The target is the phage gp6-like head-tail connector protein from the Bacillus cereus group: MQNQQKQELEQVKLYLRIDGDEDDINLISFINAAHLYLRNAGVSCKSNDLYDLAVKIYVSLHYDDMSKAQTEKLERSLESIVVQLKYEVDL

The starting binder is an antibody Fv: VH: QVHLVQSGAEVKKPGASVKVSCKASGYTDDDYLMHWVRQAPGQRLEWMGWISTSYDATRYSQKFQDRVTITRDTSASTAYMELSSLRSEDTAVYYCALSSLFNFGEGLDIWGQGTMVTVSS VL: DIVMTQSPDSLAVSLGERATINCKSSQNLSDNLGVPHFLAWYQQKPGQPPKLLFYWVDRRASGVPDRFSGSGSGTDFTLTISSLQAEDVAVYYCHQQSLDSNTFGGGTKVEIK

The predicted pose of the binder on its target:
């Protein structure tokens, strides 16, 4: 279980191009918040690449300093991904 | 199973400092945050801060940041909370509590027995 | 700084009846892409440390009986005991958590009527 969470952290760090571990506690907090957000939005399926992308986008929205335009683009992408994920069923 | 054992009750005078210890024993391979939470008689729980068992990181409540220091001794699996410039309103039970680092946000599931600190003149 | 307000301060309920404990946050805890905040519930009996009942609003901690349930969103959260038992006499606390903030509610004392 902890190994899977460590792998998720490393994948998020790769996505955000983070090399060090000084932000790991912040990133773990944002990752767990992403899972809570997706559950509250009605997403039940966790085992696919689209779900993993949703987590990465969520973390990016809280971690990165972005322009309003970049933020709005990512927010729309996340909303679209959430709609798609709610359609999908656990296999 | 992780168990937390705290140091014994203390009686202090106003203006003194107190240092409470919390030793973790049992299953220890996980990364944790060690929290300190106090409860004055008949009052709500108050969070004071946490220390990471794996990273060089601490966080303090804004209320306590000027008077509290949380440290750890990795070789003894022990965390310490030191509260300085004690006042009568610091009379409380002081708890240590653990949360798993990777389960951040999933609450405080392991608690020490509490340490009564009485501040009286 | 998030304030957690519980109601009622105390509650007397007959054995086998429903007990409802409310917790209100000063800020929205349901994440609409905002700052993440996590909500938990604890039970505390005299002379004992708190015991975790729920996290993430409605996720049951290990060993918590089915008669307990957590619910809510936004600013309004509820802990429900569907059929009160004698061993449920305790003080109940809600708790919000983020990286920089940990705030407990004032508690709700549950007693047998």
């Amino acid at each position: 279980m902890q190994n899977q969470q460590k792998q998720e952290l490393e994948q998020v760090k790769l996505y955000l191009r983070i090399d060090g571990d000084e932000d790991d506690i912040n990133l773990i907090s944002f990752i767990n918040a992403a899972h809570l957000y997706l559950r509250n939005a009605g997403v039940s399926c966790k085992s696919n690449d689209l779900y993993d992308l949703a987590v990465k986008i969520y973390v990016s929205l809280h971690y990165d300093d972005m322009s309003k335009a970049q933020t709005e683009k990512l927010e729309r992408s996340l909303e679209s991904i959430v709609v798609q994920l709610k359609y999908e069923v656990d296999l | 199973q992780v168990h937390l054992v705290q140091s014994g009750a203390e009686v202090k005078k106003p203006g003194a400092s107190v240092k409470v210890s919390c030793k973790a024993s049992g299953y220890t391979d996980d990364d944790y945050l060690m929290h300190w939470v106090r409860q004055a008689p008949g009052q709500r729980l108050e969070w004071m801060g946490w220390i990471s068992t794996s990273y060089d990181a601490t966080r303090y409540s804004q209320k306590f940041q000027d008077r509290v220091t949380i440290t750890r001794d990795t070789s003894a699996s022990t965390a310490y909370m030191e509260l300085s410039s004690l006042r009568s309103e610091d009379t409380a039970v002081y708890y240590c509590a653990l949360s798993s680092l990777f389960n951040f946000g999933e609450g405080l599931d392991i608690w020490g027995q509490g340490t009564m600190v009485t501040v009286s003149s | 700084d998030i304030v957690m307000t519980q109601s009622p301060d105390s509650l007397a309920v007959s054995l086998g009846e429903r007990a409802t404990i409310n917790c209100k946050s000063s800020q929205n805890l349901s994440d609409n892409l905002g700052v993440p905040h996590f909500l938990a519930w604890y039970q505390q009996k005299p002379g004992q440390p708190p015991k975790l009942l729920f996290y993430w609003v409605d996720r049951r901690a290990s060993g918590v009986p089915d008669r307990f349930s957590g619910s809510g969103s936004g600013t309004d959260f509820t802990l429900t005991i569907s059929s009160l038992q004698a061993e449920d006499v305790a003080v109940y606390y809600c708790h919000q958590q983020s990286l920089d903030s940990n705030t407990f509610g004032g508690g709700t004392k549950v007693e047998i009527k």

The site is mostly helical. The heavy chain meets target residues from Gln2 to Leu9 and from Asp21 to Asn32, while the light chain reaches on toward Arg39 and His62. Binder residues carry the prefix H: (heavy) or L: (light), and target residues carry none. Numbering is sequential along each chain, not an antibody scheme.

All structures and outcomes here are computed predictions, with no measurements behind them. Each trial is compared with the parent sequence, the best design so far, and only an edit that improves on it is carried forward.

Q: Could you help me check whether H:Phe102 to Leu makes a better binder than the parent sequence?

A: No, it is predicted to be a poorer binder. In CDR-H3, the phenylalanine lies against Gln2, Gln5, Lys6, Leu9 and Ile28. Leucine keeps all but Leu9, and the hydrogen bond from H:Arg59 to Asn26 also disappears. A broad aromatic ring probably fills this patch better.

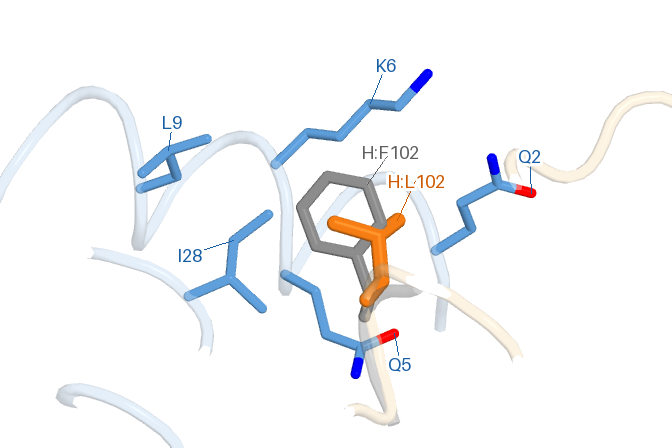
H:Phe102 (gray) to Leu (orange), with target Gln2, Gln5, Lys6, Leu9 and Ile28 in blue. Dashes in these pictures mark polar contacts in a single prediction; some don't hold up in repeat predictions, and the text doesn't count them.

Q: Suppose someone changes H:Leu101 to Ile. Is that an upgrade for binding?

A: No, a predicted downgrade. This CDR-H3 leucine touches Ile25 and Ile28, whereas isoleucine reaches only Ile28. Both side chains are hydrophobic, so their branching probably makes the difference.

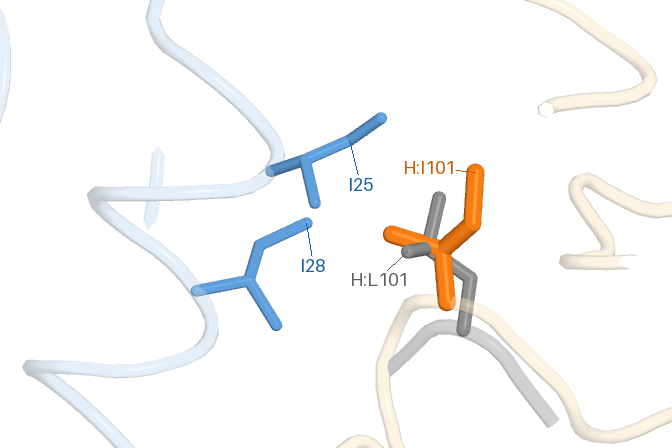
H:Leu101 to Ile, with target Ile25 and Ile28.

Q: True or false: H:Asp29 to Asn costs the binder some binding.

A: False; predicted binding is retained. Either residue only grazes Gln2 from CDR-H1, so the charge seems to matter little.

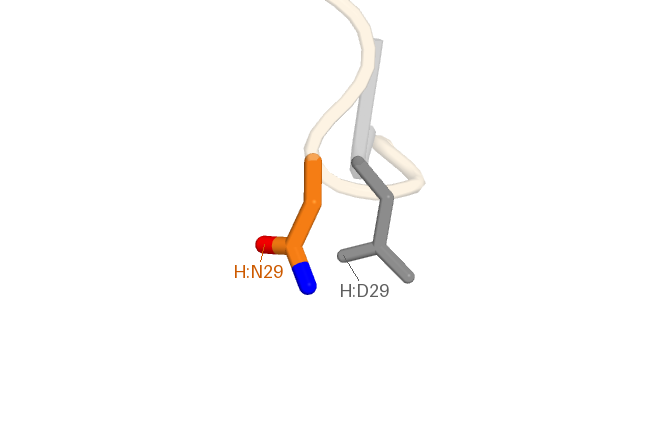
H:Asp29 to Asn, with no target residue near enough to draw.

Q: Can you tell me whether H:Phe102 to Tyr damages the interface?

A: No, binding is expected to hold. Tyrosine keeps the same contacts except Leu9, and H:Asp31 gains a backbone hydrogen bond to Gln2. Leucine also loses Leu9 but fares worse, suggesting that the ring matters more than that contact.

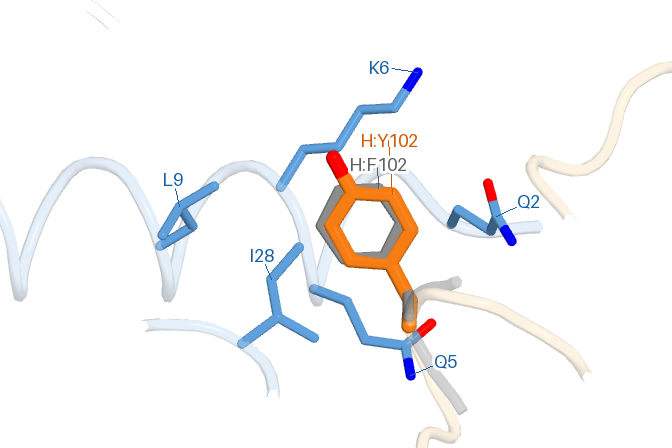
H:Phe102 to Tyr, with target Gln2, Gln5, Lys6, Leu9 and Ile28.

Q: Is the H:Asp30 to Tyr version a better binder than the parent sequence?

A: No, they are predicted to be on par. The CDR-H1 aspartate rests against Gln2, while tyrosine hardly reaches it, so this contact looks dispensable.

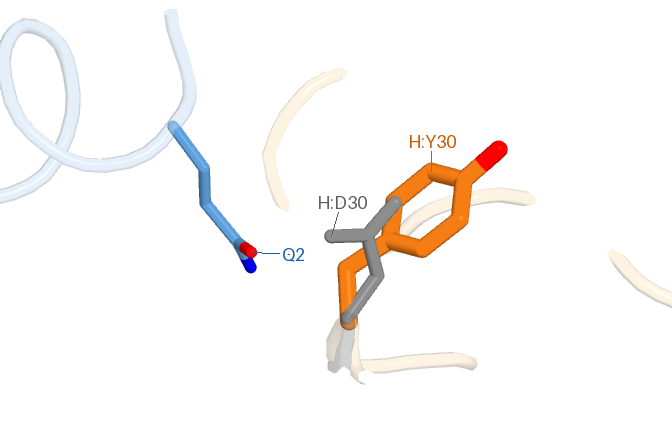
H:Asp30 to Tyr, with target Gln2.

Q: Suppose the edit is H:Leu101 to Trp. Does that upgrade binding?

A: No, it is a large predicted downgrade. Leucine fits against Ile25 and Ile28, but the tryptophan variant cannot be placed reliably. The bulky indole may simply lack room.

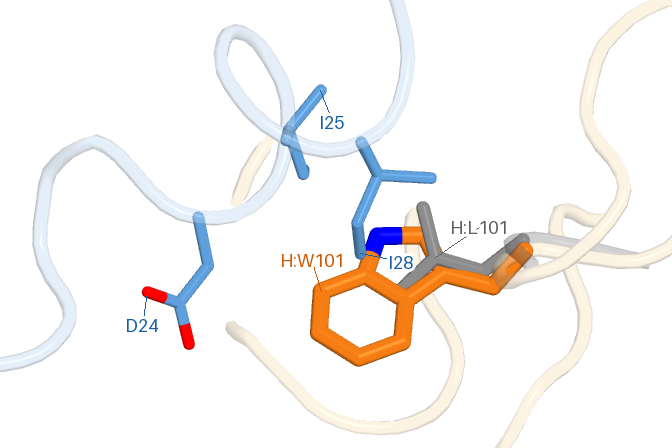
H:Leu101 to Trp, with target Asp24, Ile25 and Ile28.

Q: True or false: H:Asn103 to Val gives up some binding.

A: True, binding is predicted to drop. This CDR-H3 asparagine hydrogen-bonds to Gln5, which a valine side chain cannot do. That is a plausible cause, though the variant's structure is uncertain.

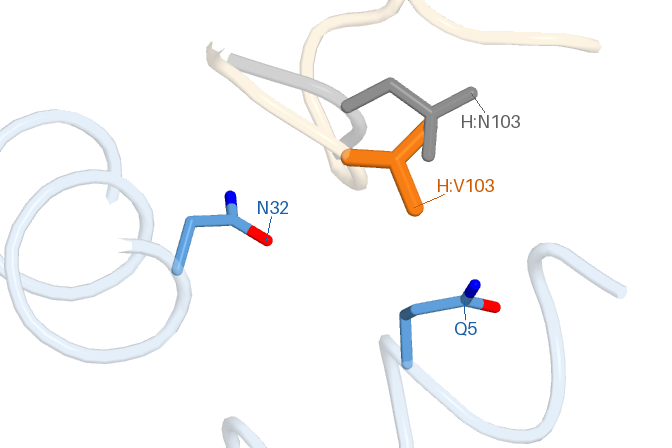
H:Asn103 to Val, with target Gln5 and Asn32.

Q: Does H:Phe102 to Glu damage the interface?

A: Yes, predicted binding suffers badly. No dependable model of the complex emerges. Replacing the ring with a charge beside hydrophobic Leu9 and Ile28 is probably costly.

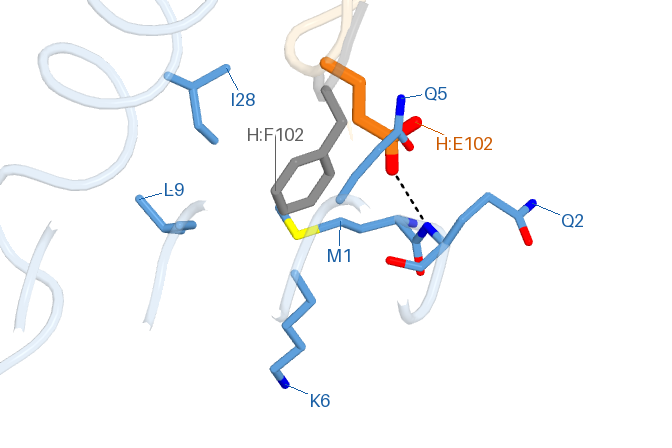
H:Phe102 to Glu, with target Met1, Gln2, Gln5, Lys6, Leu9 and Ile28.

Q: Could you check whether L:Val35 to Ile binds better than the parent sequence?

A: No, the two are computed to be about equal. Both residues merely brush His62 from CDR-L1, and the extra carbon finds no new partner.

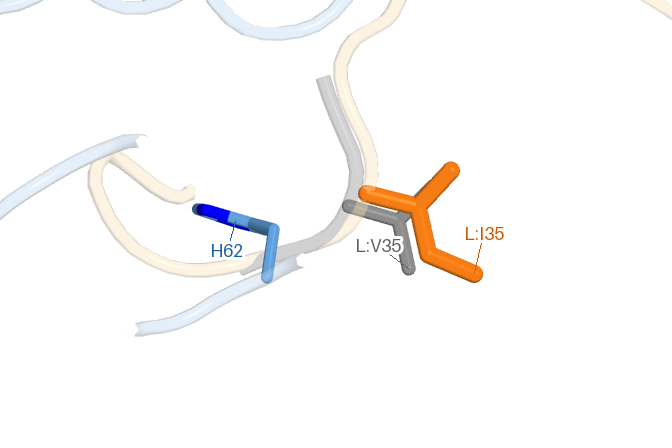
L:Val35 to Ile, with target His62.

Q: Suppose someone switches L:Phe38 to Ile. Is that an upgrade?

A: No, the prediction is more of a wash. The CDR-L1 ring covers Asn32, Ala33 and Leu36, while isoleucine only skims Leu36. H:Leu101 and H:Phe102 lose some contacts too. New ones, from H:Asp31 to Gln2 and from H:Phe104 to Asn32, may compensate.

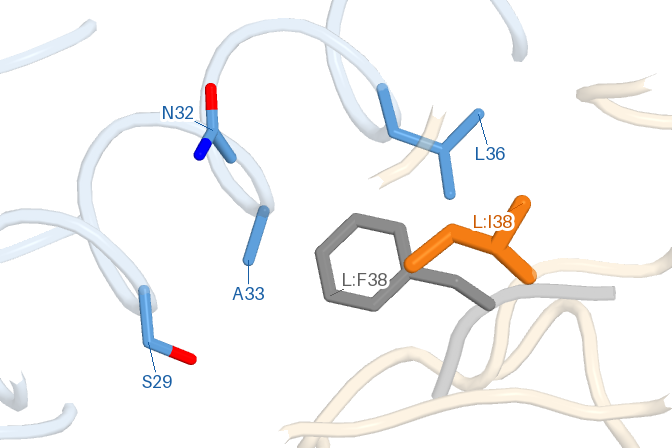
L:Phe38 to Ile, with target Ser29, Asn32, Ala33 and Leu36.

Q: True or false: L:Asp31 to Ser weakens binding.

A: False; modelled binding is retained. Neither residue makes lasting contact with the target from this CDR-L1 position. On the other chain, H:Asp31 gains a backbone hydrogen bond to Gln2, without evident benefit.

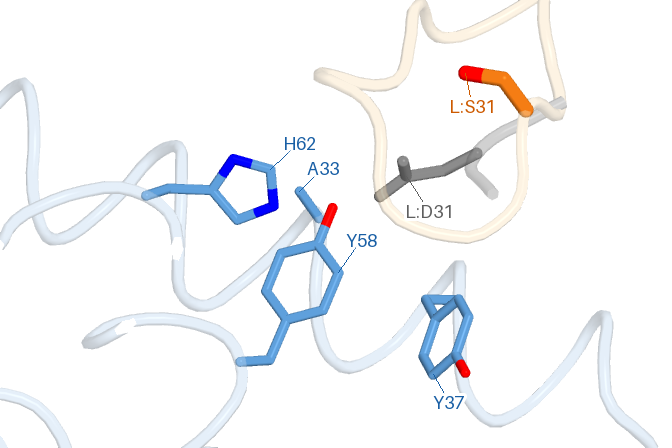
L:Asp31 to Ser, with target Ala33, Tyr37, Tyr58 and His62.

Q: Can you say whether L:Leu99 to Ile harms the interface?

A: No, binding is predicted to hold. This CDR-L3 side chain shifts from Asn26 and Ser29 to Ile25, while H:Phe102 loses touch with Gln2. The exchange appears roughly even.

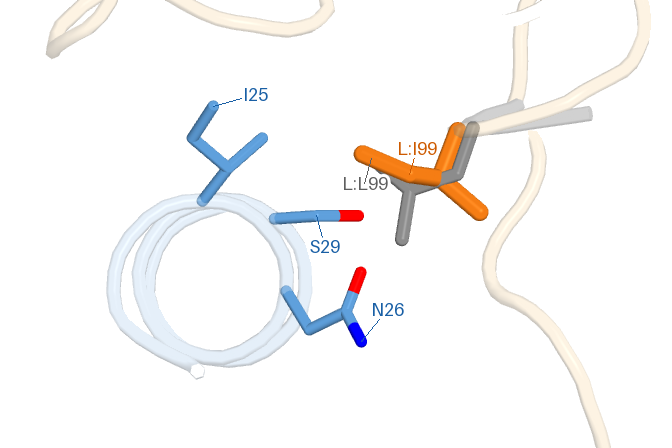
L:Leu99 to Ile, with target Ile25, Asn26 and Ser29.

Q: Does H:Tyr55 to Val make a better binder than the parent sequence?

A: No, a poorer one is predicted. The CDR-H2 tyrosine lies along Asp21, Asp24 and Ile25 and hydrogen-bonds to Asp24. The variant's placement is unresolved, but valine's shorter reach and lack of a hydroxyl could explain the loss.

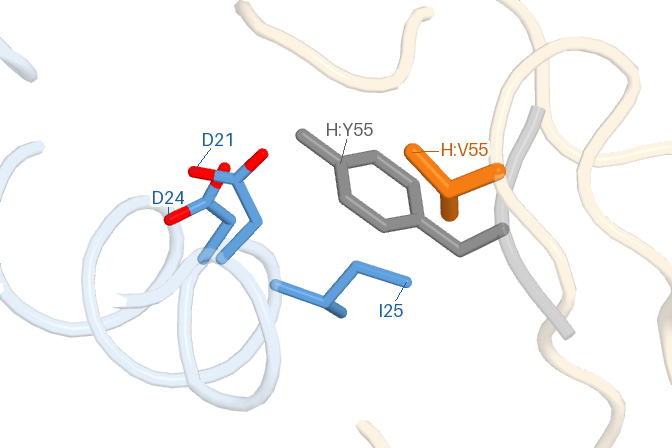
H:Tyr55 to Val, with target Asp21, Asp24 and Ile25.

Q: Suppose we change H:Asn103 to Asp. Is binding upgraded?

A: No, it is a predicted wash. Aspartate keeps the hydrogen bond to Gln5, and H:Ser100 gains one to Gln2. Set beside valine, this suggests that the position needs hydrogen bonding and tolerates a negative charge.

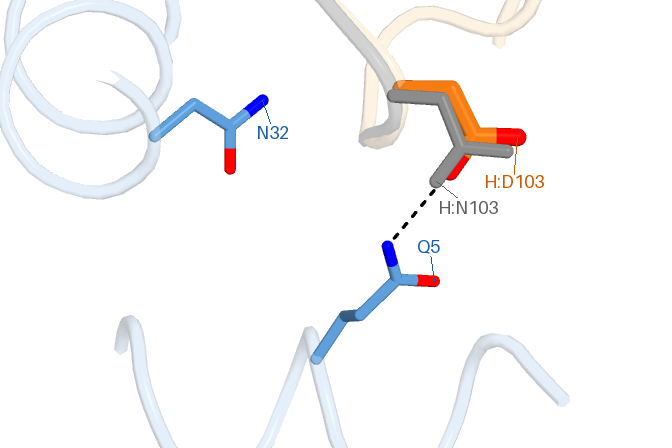
H:Asn103 to Asp, with target Gln5 and Asn32.

Q: True or false: L:Asp31 to Ala costs some binding.

A: False; binding is expected to stay level. Like aspartate and serine, alanine has no steady partner on the target, so this side chain seems to contribute little.

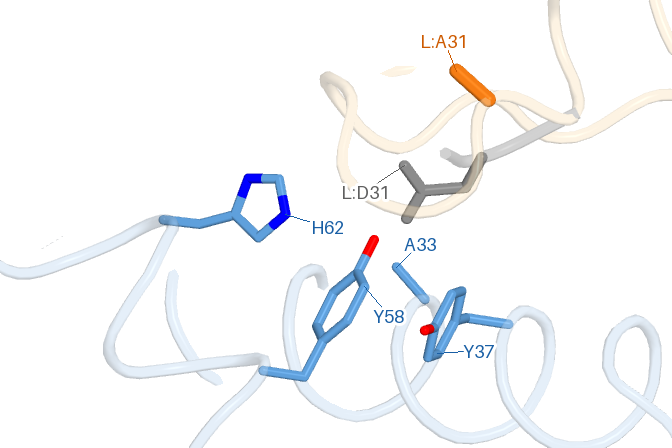
L:Asp31 to Ala, with target Ala33, Tyr37, Tyr58 and His62.

Q: Can you tell me whether H:Gly105 to Ser damages the interface?

A: No, predicted binding benefits greatly, and the edit joins the parent sequence. The CDR-H3 glycine has no stable contact, whereas serine nestles against Asn32 and hydrogen-bonds to it through both backbone and side chain. A small hydroxyl group suits that amide, which probably drives the gain.

The surroundings adjust too. H:Asp31 and H:Ser100 gain hydrogen bonds to Gln2, and H:Phe104 meets Ile28. Meanwhile H:Tyr55 leaves Asp21, and the hydrogen bonds from H:Arg59 to Asn26 and from H:Phe102 to Gln5 are lost.

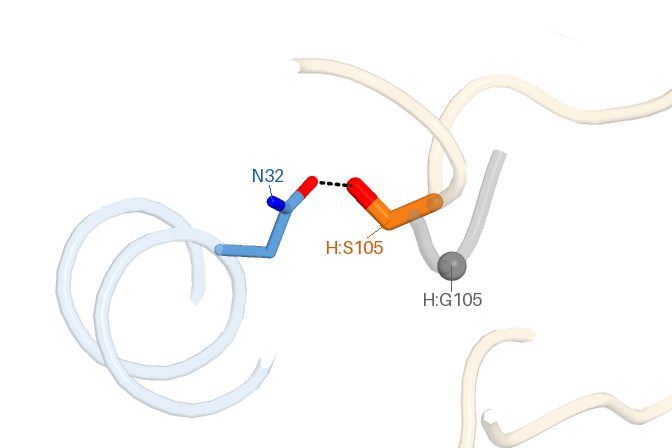
H:Gly105 to Ser, with target Asn32.

Q: Is the L:Arg59 to Ile version a better binder than the parent sequence?

A: Yes, it is predicted to be better, and it is carried forward alongside H:Ser105. The CDR-L2 arginine leans on Arg39, putting its positive charge near those of Arg39 and Lys46. Isoleucine keeps the Arg39 contact without the charge, presumably relieving repulsion.

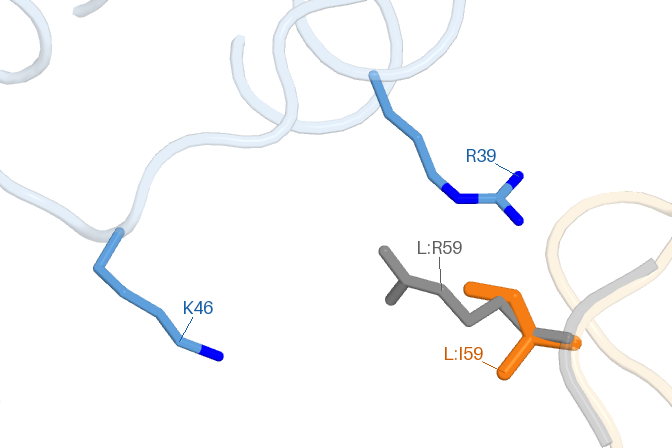
L:Arg59 to Ile, with target Arg39 and Lys46.

Q: Suppose someone changes H:Phe102 to Ser. Is that an upgrade?

A: No, a steep predicted downgrade. The variant has no trustworthy bound arrangement. Small, polar serine probably cannot cover the surface that the ring spans across Gln2, Gln5, Lys6, Leu9 and Ile28.

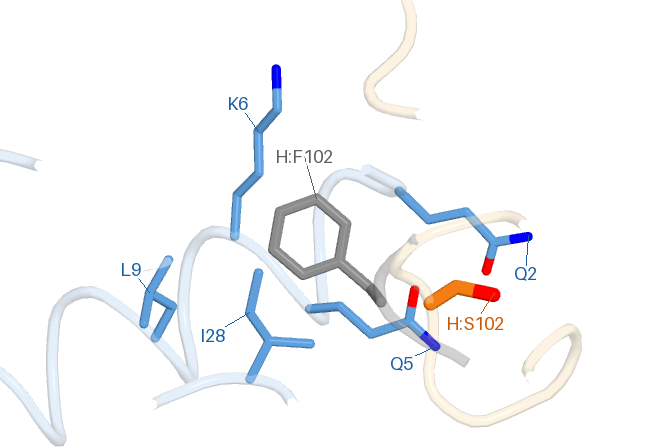
H:Phe102 to Ser, with target Gln2, Gln5, Lys6, Leu9 and Ile28.

The best design overall combines H:Gly105 to Ser with L:Arg59 to Ile. It is predicted to bind far better than the starting binder, and its interface is modelled with confidence.

Final sequence: VH: QVHLVQSGAEVKKPGASVKVSCKASGYTDDDYLMHWVRQAPGQRLEWMGWISTSYDATRYSQKFQDRVTITRDTSASTAYMELSSLRSEDTAVYYCALSSLFNFSEGLDIWGQGTMVTVSS VL: DIVMTQSPDSLAVSLGERATINCKSSQNLSDNLGVPHFLAWYQQKPGQPPKLLFYWVDIRASGVPDRFSGSGSGTDFTLTISSLQAEDVAVYYCHQQSLDSNTFGGGTKVEIK

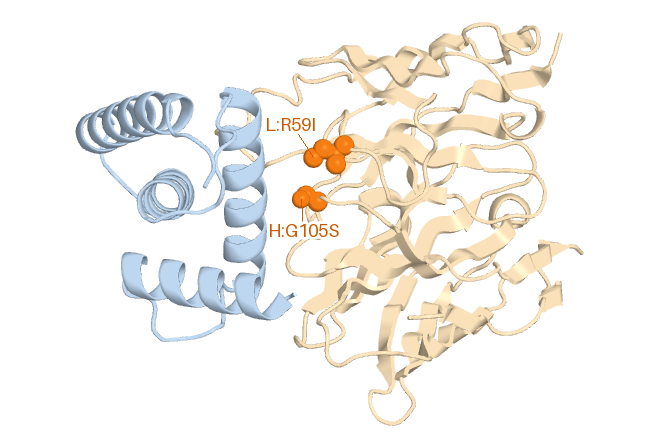
The whole final complex, with the target pale blue, the binder pale orange and the changed side chains as orange spheres.

Against this target, the predictions favor an interface built around CDR-H3. They prefer leucine at H:101 against Ile28, an aromatic ring at H:102 across the patch around Gln5, Lys6 and Ile28, asparagine or aspartate at H:103 to bond with Gln5, and serine at H:105 to bond with Asn32. Outside that loop, they favor tyrosine at H:55 beside Asp24 and Ile25, and uncharged isoleucine at L:59 beside Arg39, which forms a salt bridge with L:Asp58.

The edits tried at H:29, H:30, L:31, L:35, L:38 and L:99 make little predicted difference. The predictions argue against extra bulk or altered branching at H:101, a non-aromatic residue at H:102, valine in place of the hydrogen-bonding side chains at H:55 and H:103, and positive charge facing Arg39 and Lys46.